The surface this binder covered was mostly helical, a patch of greasy side chains bordered by polar and charged ones. It belonged to an archaeal PIN domain ribonuclease of the VapC toxin family, and the binder was a 92-residue minibinder.

Target sequence: MRFLDANIFIYAYYKPKRELTEEQKIMKERAKEIVRRINDGEEVITTVVHISEVCNILKRAMKLHDLQTFLIGLYSMDNVKIVDVSENLYFTAIGLMDEFKLDPNDCLAVLVMEKESINEIYTFDKGFDNVSWIKRLP

Starting binder sequence: EKTKLERLKEQFEEVLKKYKEFLKRVPKGKKGGSKKDKKKKKNFEESIMSYLIVFYFIPQGKGPLLYFFDDDDDDDDEIYAAALKTYKRIFQ

Backbone model:
Amino acid sequence: MRFLDANIFIYAYYKPKRELTEEQKIMKERAKEIVRRINDGEEVITTVVHISEVCNILKRAMKLHDLQTFLIGLYSMDNVKIVDVSENLYFTAIGLMDEFKLDPNDCLAVLVMEKESINEIYTFDKGFDNVSWIKRLP
Amino acid sequence: EKTKLERLKEQFEEVLKKYKEFLKRVPKGKKGGSKKDKKKKKNFEESIMSYLIVFYFIPQGKGPLLYFFDDDDDDDDEIYAAALKTYKRIFQ
């Protein structure tokens, strides 16, 4: 099981007005490949906070009813575990920002990965390289 | 504890109930329906279609995630048509 960061969905679905660079095209194709694996039943874990992050970005690129269909679809998938985030869990994540040199949502991912005994994350954020036991994918 | 499918079905049934109650309150057969009522009706219909599109994928054992890719719309048209057929059957 791998942790799924929000930027995978963002790269897979977001269409900026300007043409993508070659690097951005490669990242988008890698994100789409990961989404295909999840769609075919690969087990992933994420949090409601990461889902909120996806929504805040994709609402600018999708009609509201398409975003609703996407979210309902994601919540219907048995292989996609979505973890609740308590006030205390997020406050703990805030407390780790200096140790990991990560923003609170990334620290939250680290905490959930520790709790679930998960060492691999789907993300484009190189900041996770700061955590020695985490393997960043792609 | 409720399964993901049970929660989905309950949400859908709640939307259907609210839409049926809305239809009872809206004037029938008159061109003079308010713009607010027409928009609210469309919003209900789109929400119902969202659930029906997701329900299309459940028997296939696959997720709906590729439906939102921007590459090929031929499969999307078939999926939407199947969902629309189910919608029409519910409301005749």

Every structure here came from a model, and every effect on binding was computed from those structures rather than measured.

At the start, the binder's first helix reached the target's Ser76, Met77 and Val80, and its second helix lay along the target's His65 to Gly73. A binder loop, Gly63 to Asp70, crossed a neighbouring area that included the target's Tyr13, Val35, Asn39 and Phe70. Each trial edited the current lead, the best design so far, and was compared with it.

Trial 1 combined F68Q and F69V, and the predicted effect on affinity was detrimental. In the binder's loop, Phe68 had rested against the target's Tyr13, Asp66, Thr69 and Phe70, whereas glutamine made only a backbone hydrogen bond to Lys15. Val69 kept the target's Tyr13 and Lys32 but lost Val35 and Arg36. Reduced nonpolar coverage was a plausible cause, though neither edit could be blamed alone.

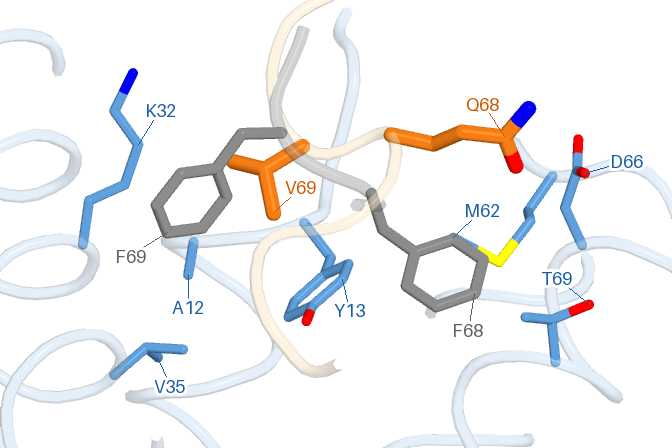
F68Q and F69V near the target's Tyr13, Lys32, Val35 and Asp66, with old side chains gray, new ones orange and target residues blue. Only one of the repeated predictions is pictured each time, with dashes for its possible hydrogen bonds; the discussion ignores those that don't recur across predictions.

Trial 2 made F68L, which, from what the model said, likely enhanced binding. Leu68 packed against only the target's Asp66, but the binder's Ser50, Leu65 and Tyr67 gained contacts with the target's Gln68, Leu74 and Thr69, respectively. A smaller side chain that was still hydrophobic may have let its neighbours settle more closely. This design became the current lead.

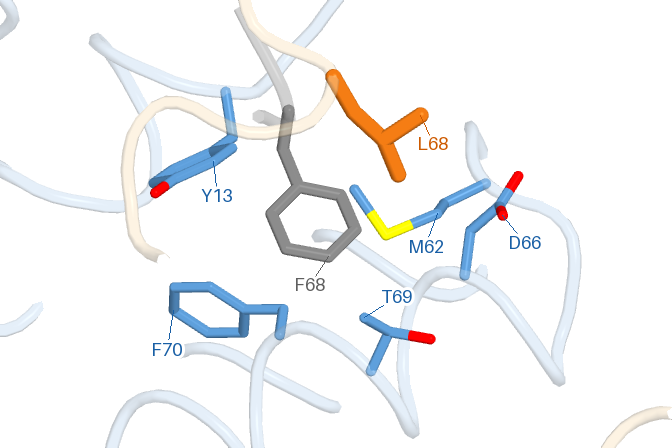
F68L beside the target's Tyr13, Asp66, Thr69 and Phe70.

For trial 3, S50A, the model output was essentially unaltered binding. Ser50, in the binder's second helix, had hydrogen-bonded to the target's Thr69 and the backbone of His65. Alanine lost those bonds but still nestled against Gln68 and Thr69. Such bonds may add little when water could satisfy the same groups. The current lead kept its serine.

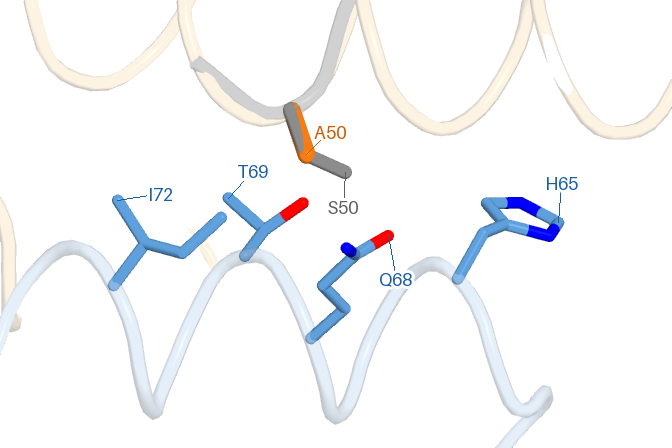
S50A facing the target's His65, Gln68 and Thr69.

Trial 4 paired L68P with D71N, and the expected effect on affinity was strongly detrimental. Proline touched the target's Tyr13 instead of Asp66, and Asn71 lost the salt bridge that aspartate had made with the target's Lys15. Proline restricts the backbone and lacks an amide hydrogen, so it may have distorted the loop, but the pair was not separated.

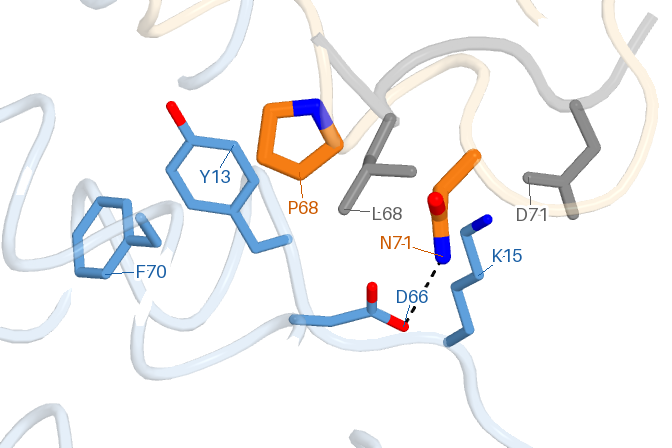
L68P and D71N with the target's Tyr13, Lys15 and Asp66.

Trial 5 introduced G63I, which the model suggested greatly diminished binding. The backbone of Gly63, in the binder's loop, had hydrogen-bonded to the target's Asn39. Isoleucine leaned on Asn39 and Met77 but lost that bond, while the binder's Pro64 and Leu65 lost their packing against Met77 and Asn39, respectively. The loop seemed to need glycine's small size or backbone freedom.

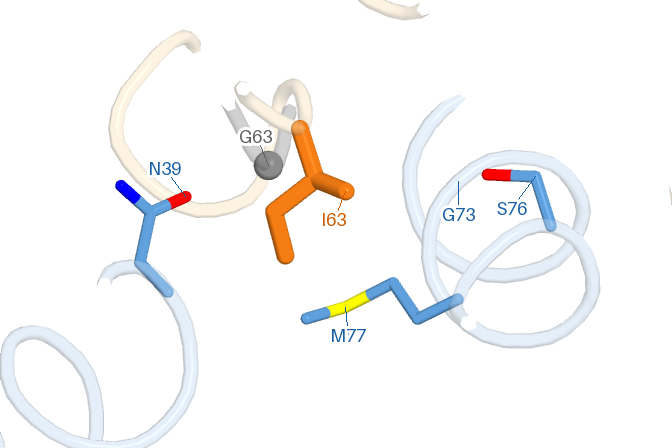
G63I near the target's Asn39 and Met77.

Trial 6 brought together L66N and F69L, and the model returned improved binding. Leu66 had lain against the target's Arg36 and Asn39, which asparagine only grazed. Leu69 kept the phenylalanine's contacts with the target's Ala12, Tyr13, Lys32 and Val35 and added Arg36, and the binder's Leu8 reached the target's Ile72. Leucine may have fitted better at 69, and asparagine may have suited polar surroundings at 66. Neither earned separate credit, and both were carried into the new current lead.

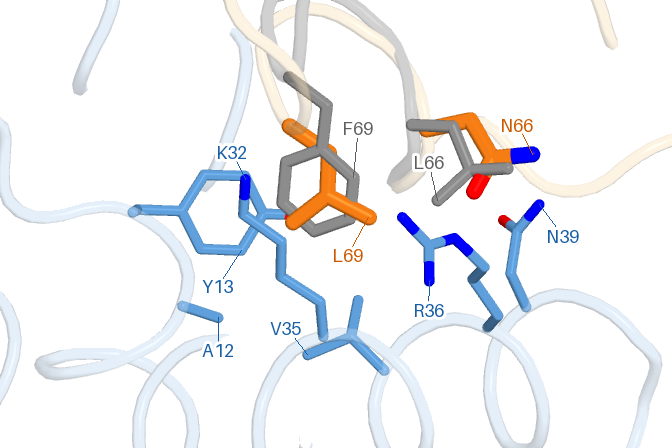
L66N and F69L among the target's Tyr13, Val35, Arg36 and Asn39.

Trial 7 made D77E, with no effect on affinity expected. Neither acid, in the binder's third helix, made lasting contact with the target. The backbone hydrogen bond from the binder's Leu68 to the target's Lys15 disappeared, apparently at little cost. The current lead stayed.

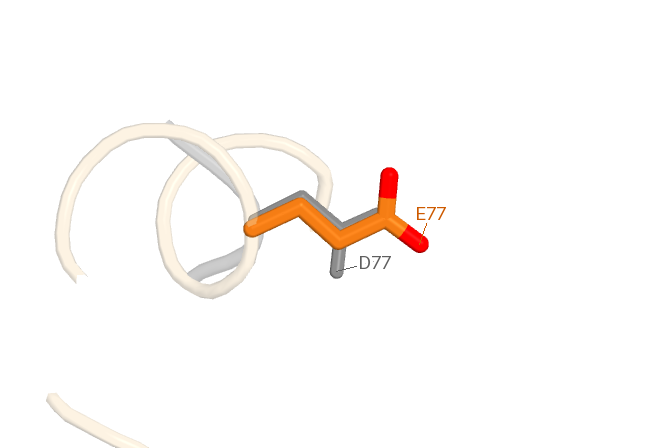
D77E, with no target residue close enough to be drawn.

Trial 8 tested Y51F, which by the model's account likely diminished binding. Both rings, in the binder's second helix, packed against the target's Ile72, so the direct contact did not explain the result. Elsewhere, the binder's Lys4 lost its packing against the target's Met77, and the backbone bond to the target's Asn39 passed from Gly63 to Lys62. The hydroxyl may have helped position the binder indirectly.

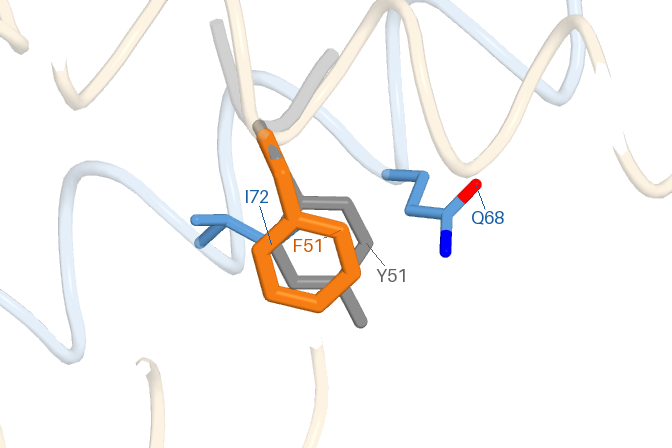
Y51F beside the target's Gln68 and Ile72.

For trial 9, L8V with Y80R, the model output was severely impaired binding. Val8, in the first helix, kept the target's Ile72 and added Ser76. Arg80, in the third helix, brushed the target's His65, where tyrosine had made no steady contact. The binder's loop lost its packing against the target's Ile38 and Ala12 and a salt bridge to Lys32. This suggested a shifted fit, for which either edit could have been responsible.

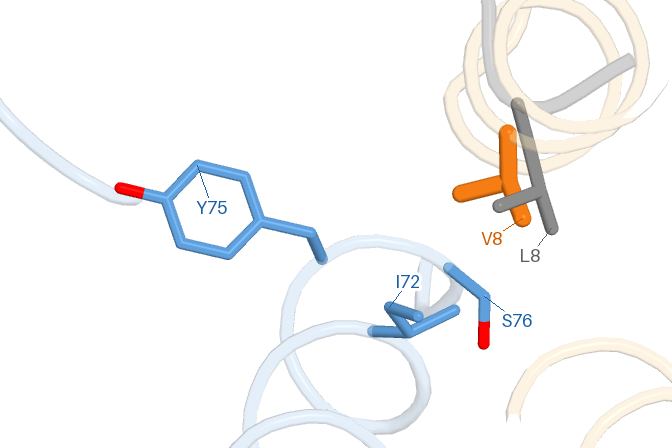
L8V near the target's Ile72, Tyr75 and Ser76.

Trial 10 joined N43D to S50A, and no effect on affinity was expected. Binder position 43, in the second helix, stayed clear of the target, and Ala50 again kept its packing without the hydrogen bonds. The binder's Asp71 also lost its salt bridge to the target's Lys15, hinting that proline had been the greater problem in trial 4. Neither edit was kept.

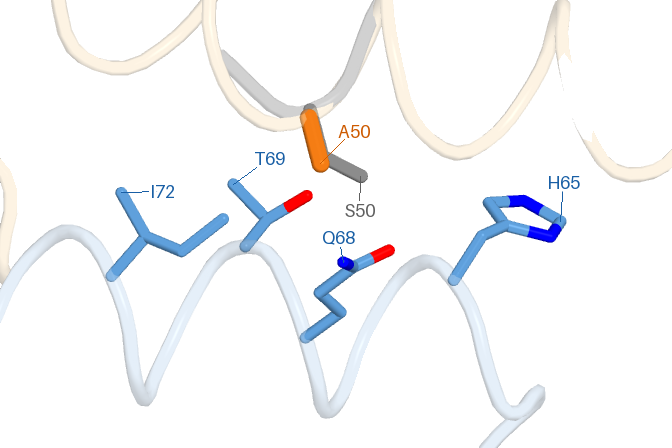
S50A against the target's His65, Gln68 and Thr69.

Trial 11 made E13I, which, going by the model, likely had no effect on binding. This position in the binder's first helix did not engage the target before or after, so the added hydrophobic surface had no partner there. The current lead was unchanged.

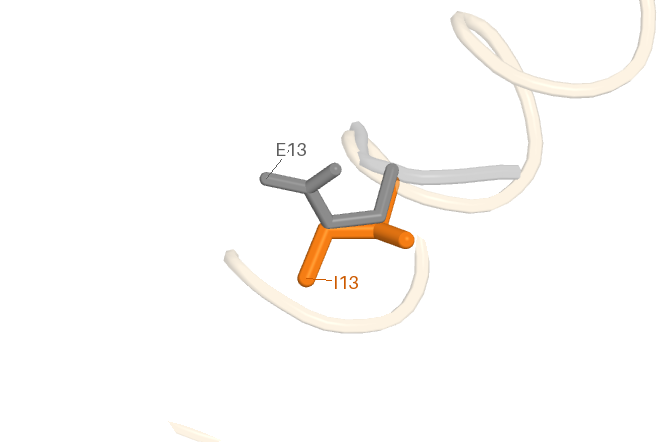
E13I, with no target residue within drawing distance.

For trial 12, L65A, the model reported much weaker binding. The binder's Leu65 had reached from the loop in among the target's Val35, Ile38, Asn39, Phe70 and Met77. Alanine preserved the backbone hydrogen bonds to Tyr13 and Asn39 but packed against Asn39 alone. Since those bonds survived, the loss most likely came from emptying a hydrophobic pocket.

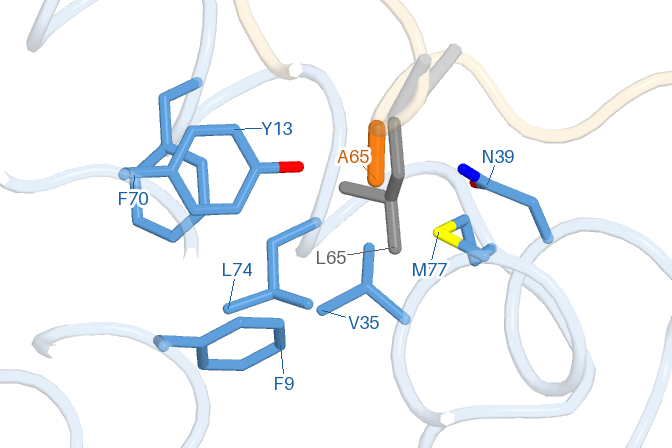
L65A amid the target's Val35, Asn39, Phe70 and Met77.

Trial 13 introduced Y67N, and the computed effect on affinity was strongly detrimental. The binder's Tyr67 had rested on the target's Thr69, while asparagine only skimmed Thr69 and Tyr13. So modest a contact did not fully explain the drop, and the ring may also have braced the binder's own loop.

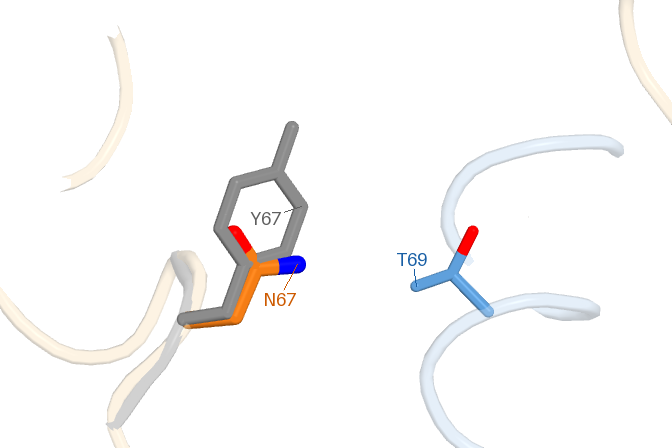
Y67N next to the target's Thr69.

Trial 14 combined S50A and Y80R, which the model indicated greatly diminished binding. Ala50 behaved as before, and Arg80 grazed the target's His65 and Asp66. New hydrogen bonds formed, including one from the binder's Tyr67 to the target's Asp66, but packing against the target's Ala12, Ile38 and Ile72 was lost. Because S50A had been tolerated twice, Y80R was the likelier cause.

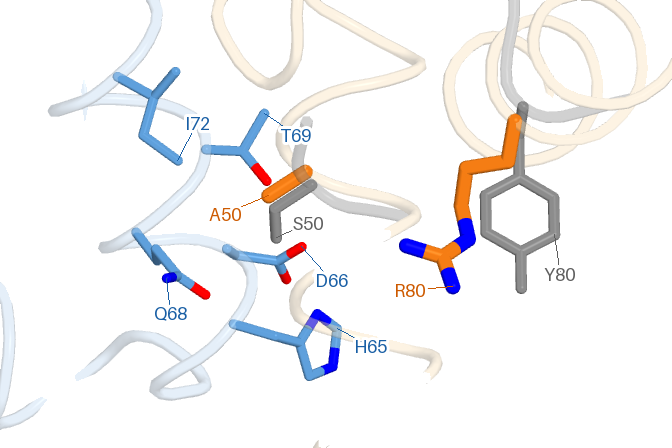
S50A and Y80R with the target's His65, Asp66, Gln68 and Thr69.

For trial 15, E46Q with Y80R, the model output was about the same binding. Gln46, in the second helix, lay against the target's His65 as glutamate had. This time Arg80 made no steady contact, and only the packing of the binder's Leu8 on the target's Ile72 was lost. Arginine was therefore not always costly, though whether E46Q compensated for it remained unclear. The current lead stayed.

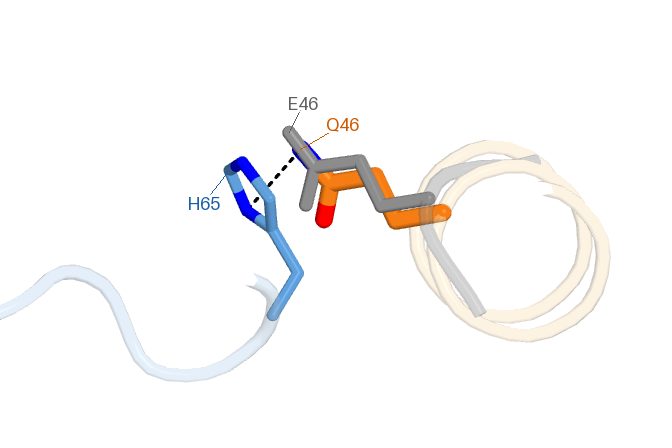
E46Q beside the target's His65.

Trial 16 paired Y51F with I58H, and the predicted effect on affinity was severely detrimental. The model found no reliable placement for the binder, so no new contacts could be read. Tyr51 had touched the target's Ile72, while Ile58, also in the second helix, had made no steady contact. The drop exceeded that of Y51F alone, suggesting that histidine added harm, perhaps by disturbing the binder's own packing.

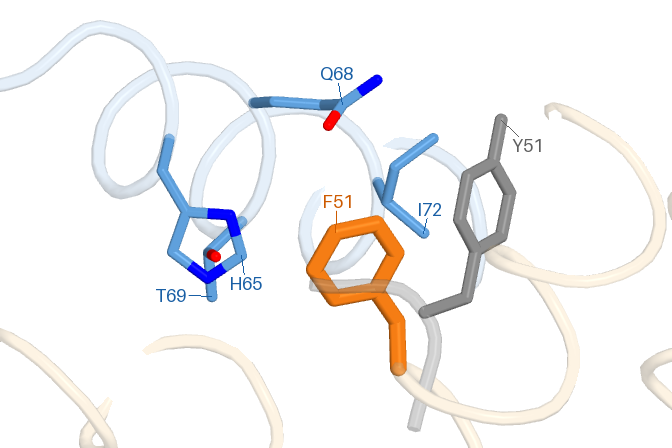
Y51F with the target's His65, Gln68, Thr69 and Ile72.

Trial 17 made I58H and Y80R, which, from what the model said, likely weakened binding greatly. His58 stayed off the target, and Arg80 lightly touched the target's His65. The binder's Leu65 lost the target's Ile38, and its Asp70 lost the salt bridge to Lys32. The loop had similarly lost Ile38 in trials 9 and 14, which pointed toward Arg80 without clearing His58.

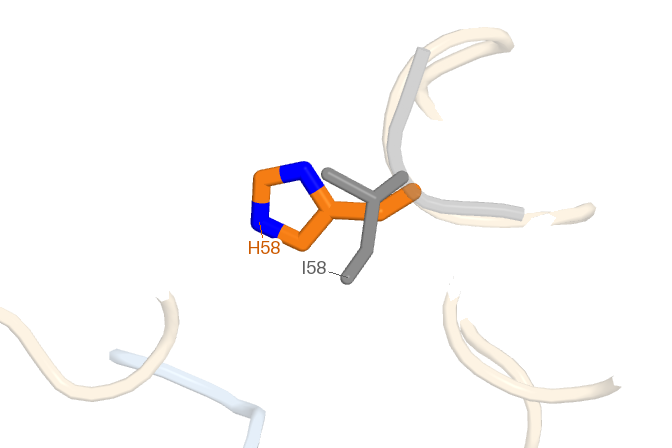
I58H, with no target residue near enough to be shown.

For trial 18, L84I, the model returned essentially unaltered binding. Neither of these similar side chains, in the binder's third helix, engaged the target. A new backbone hydrogen bond from the binder's Leu69 to the target's Lys15 brought no evident gain, and the edit was not kept.

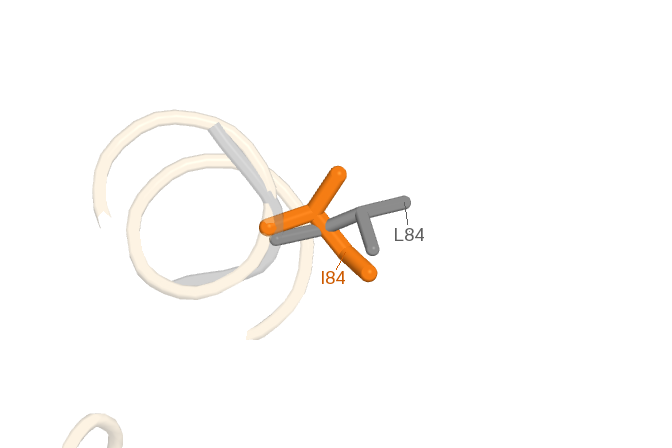
L84I, with no target residue close enough to appear.

Trial 19 combined K4R and G63K, and the expected effect on affinity was strongly detrimental. Arg4 kept lysine's hydrogen bonds to the backbone of the target's Met77 and Val80 and added one to Tyr75, but its packing moved from Ser76 and Met77 to Tyr75. Lys63 gained a salt bridge to the target's Asp40 yet lost the backbone bond to Asn39, and the binder's Leu65 lost the target's Ile38. The echo of G63I made glycine's removal the likelier cause, although K4R was never tested alone.

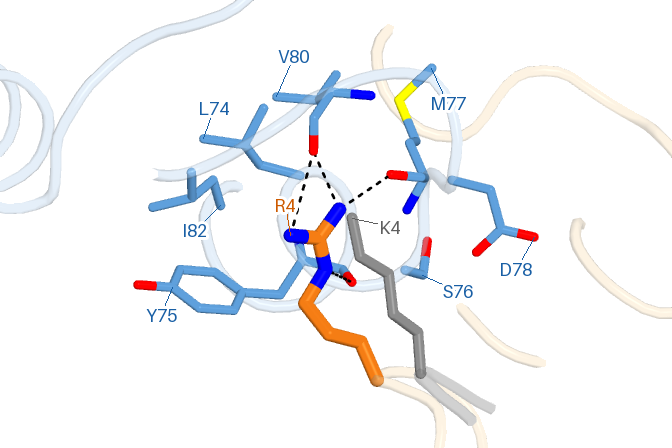
K4R near the target's Tyr75, Ser76, Met77 and Val80.

The best design overall was the one from trial 6, carrying L66N, F68L and F69L. It had a confidently modelled interface and was predicted to bind far better than the starting design.

Final binder sequence: EKTKLERLKEQFEEVLKKYKEFLKRVPKGKKGGSKKDKKKKKNFEESIMSYLIVFYFIPQGKGPLNYLLDDDDDDDDEIYAAALKTYKRIFQ

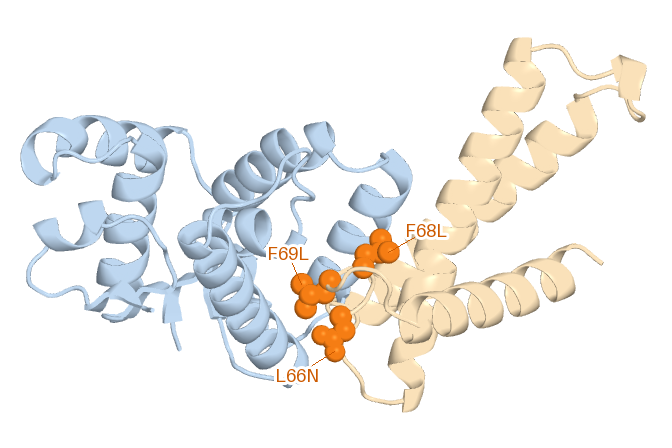
The whole final complex, with the target pale blue, the binder pale orange and the side chains that differ from the start as orange spheres.

For this target, the predictions favored a closely seated binder loop. They called for glycine at 63, with its backbone bonded to the target's Asn39, a hydrophobic side chain such as leucine at 65 to fill the pocket around the target's Val35, Ile38, Phe70 and Met77, and tyrosine at 67. Leucine was preferred to phenylalanine at 68, and asparagine at 66 with leucine at 69 was favored as a pair. In the second helix, tyrosine was preferred at 51, against the target's Ile72, while 50 accepted serine or alanine. The binder's Lys4 and Asp70 supplied polar contacts at the edges, but their separate worth was untested.

The predictions disfavored bulk at 63, trimming 65 or 67, and removing the hydroxyl at 51. Proline at 68, histidine at 58 and arginine at 80 also warranted caution, though each was tried only alongside another edit. The edits at binder positions 13, 77 and 84, away from the interface, made little difference, and extra hydrogen bonds or salt bridges did not rescue predicted binding when the loop's packing was lost.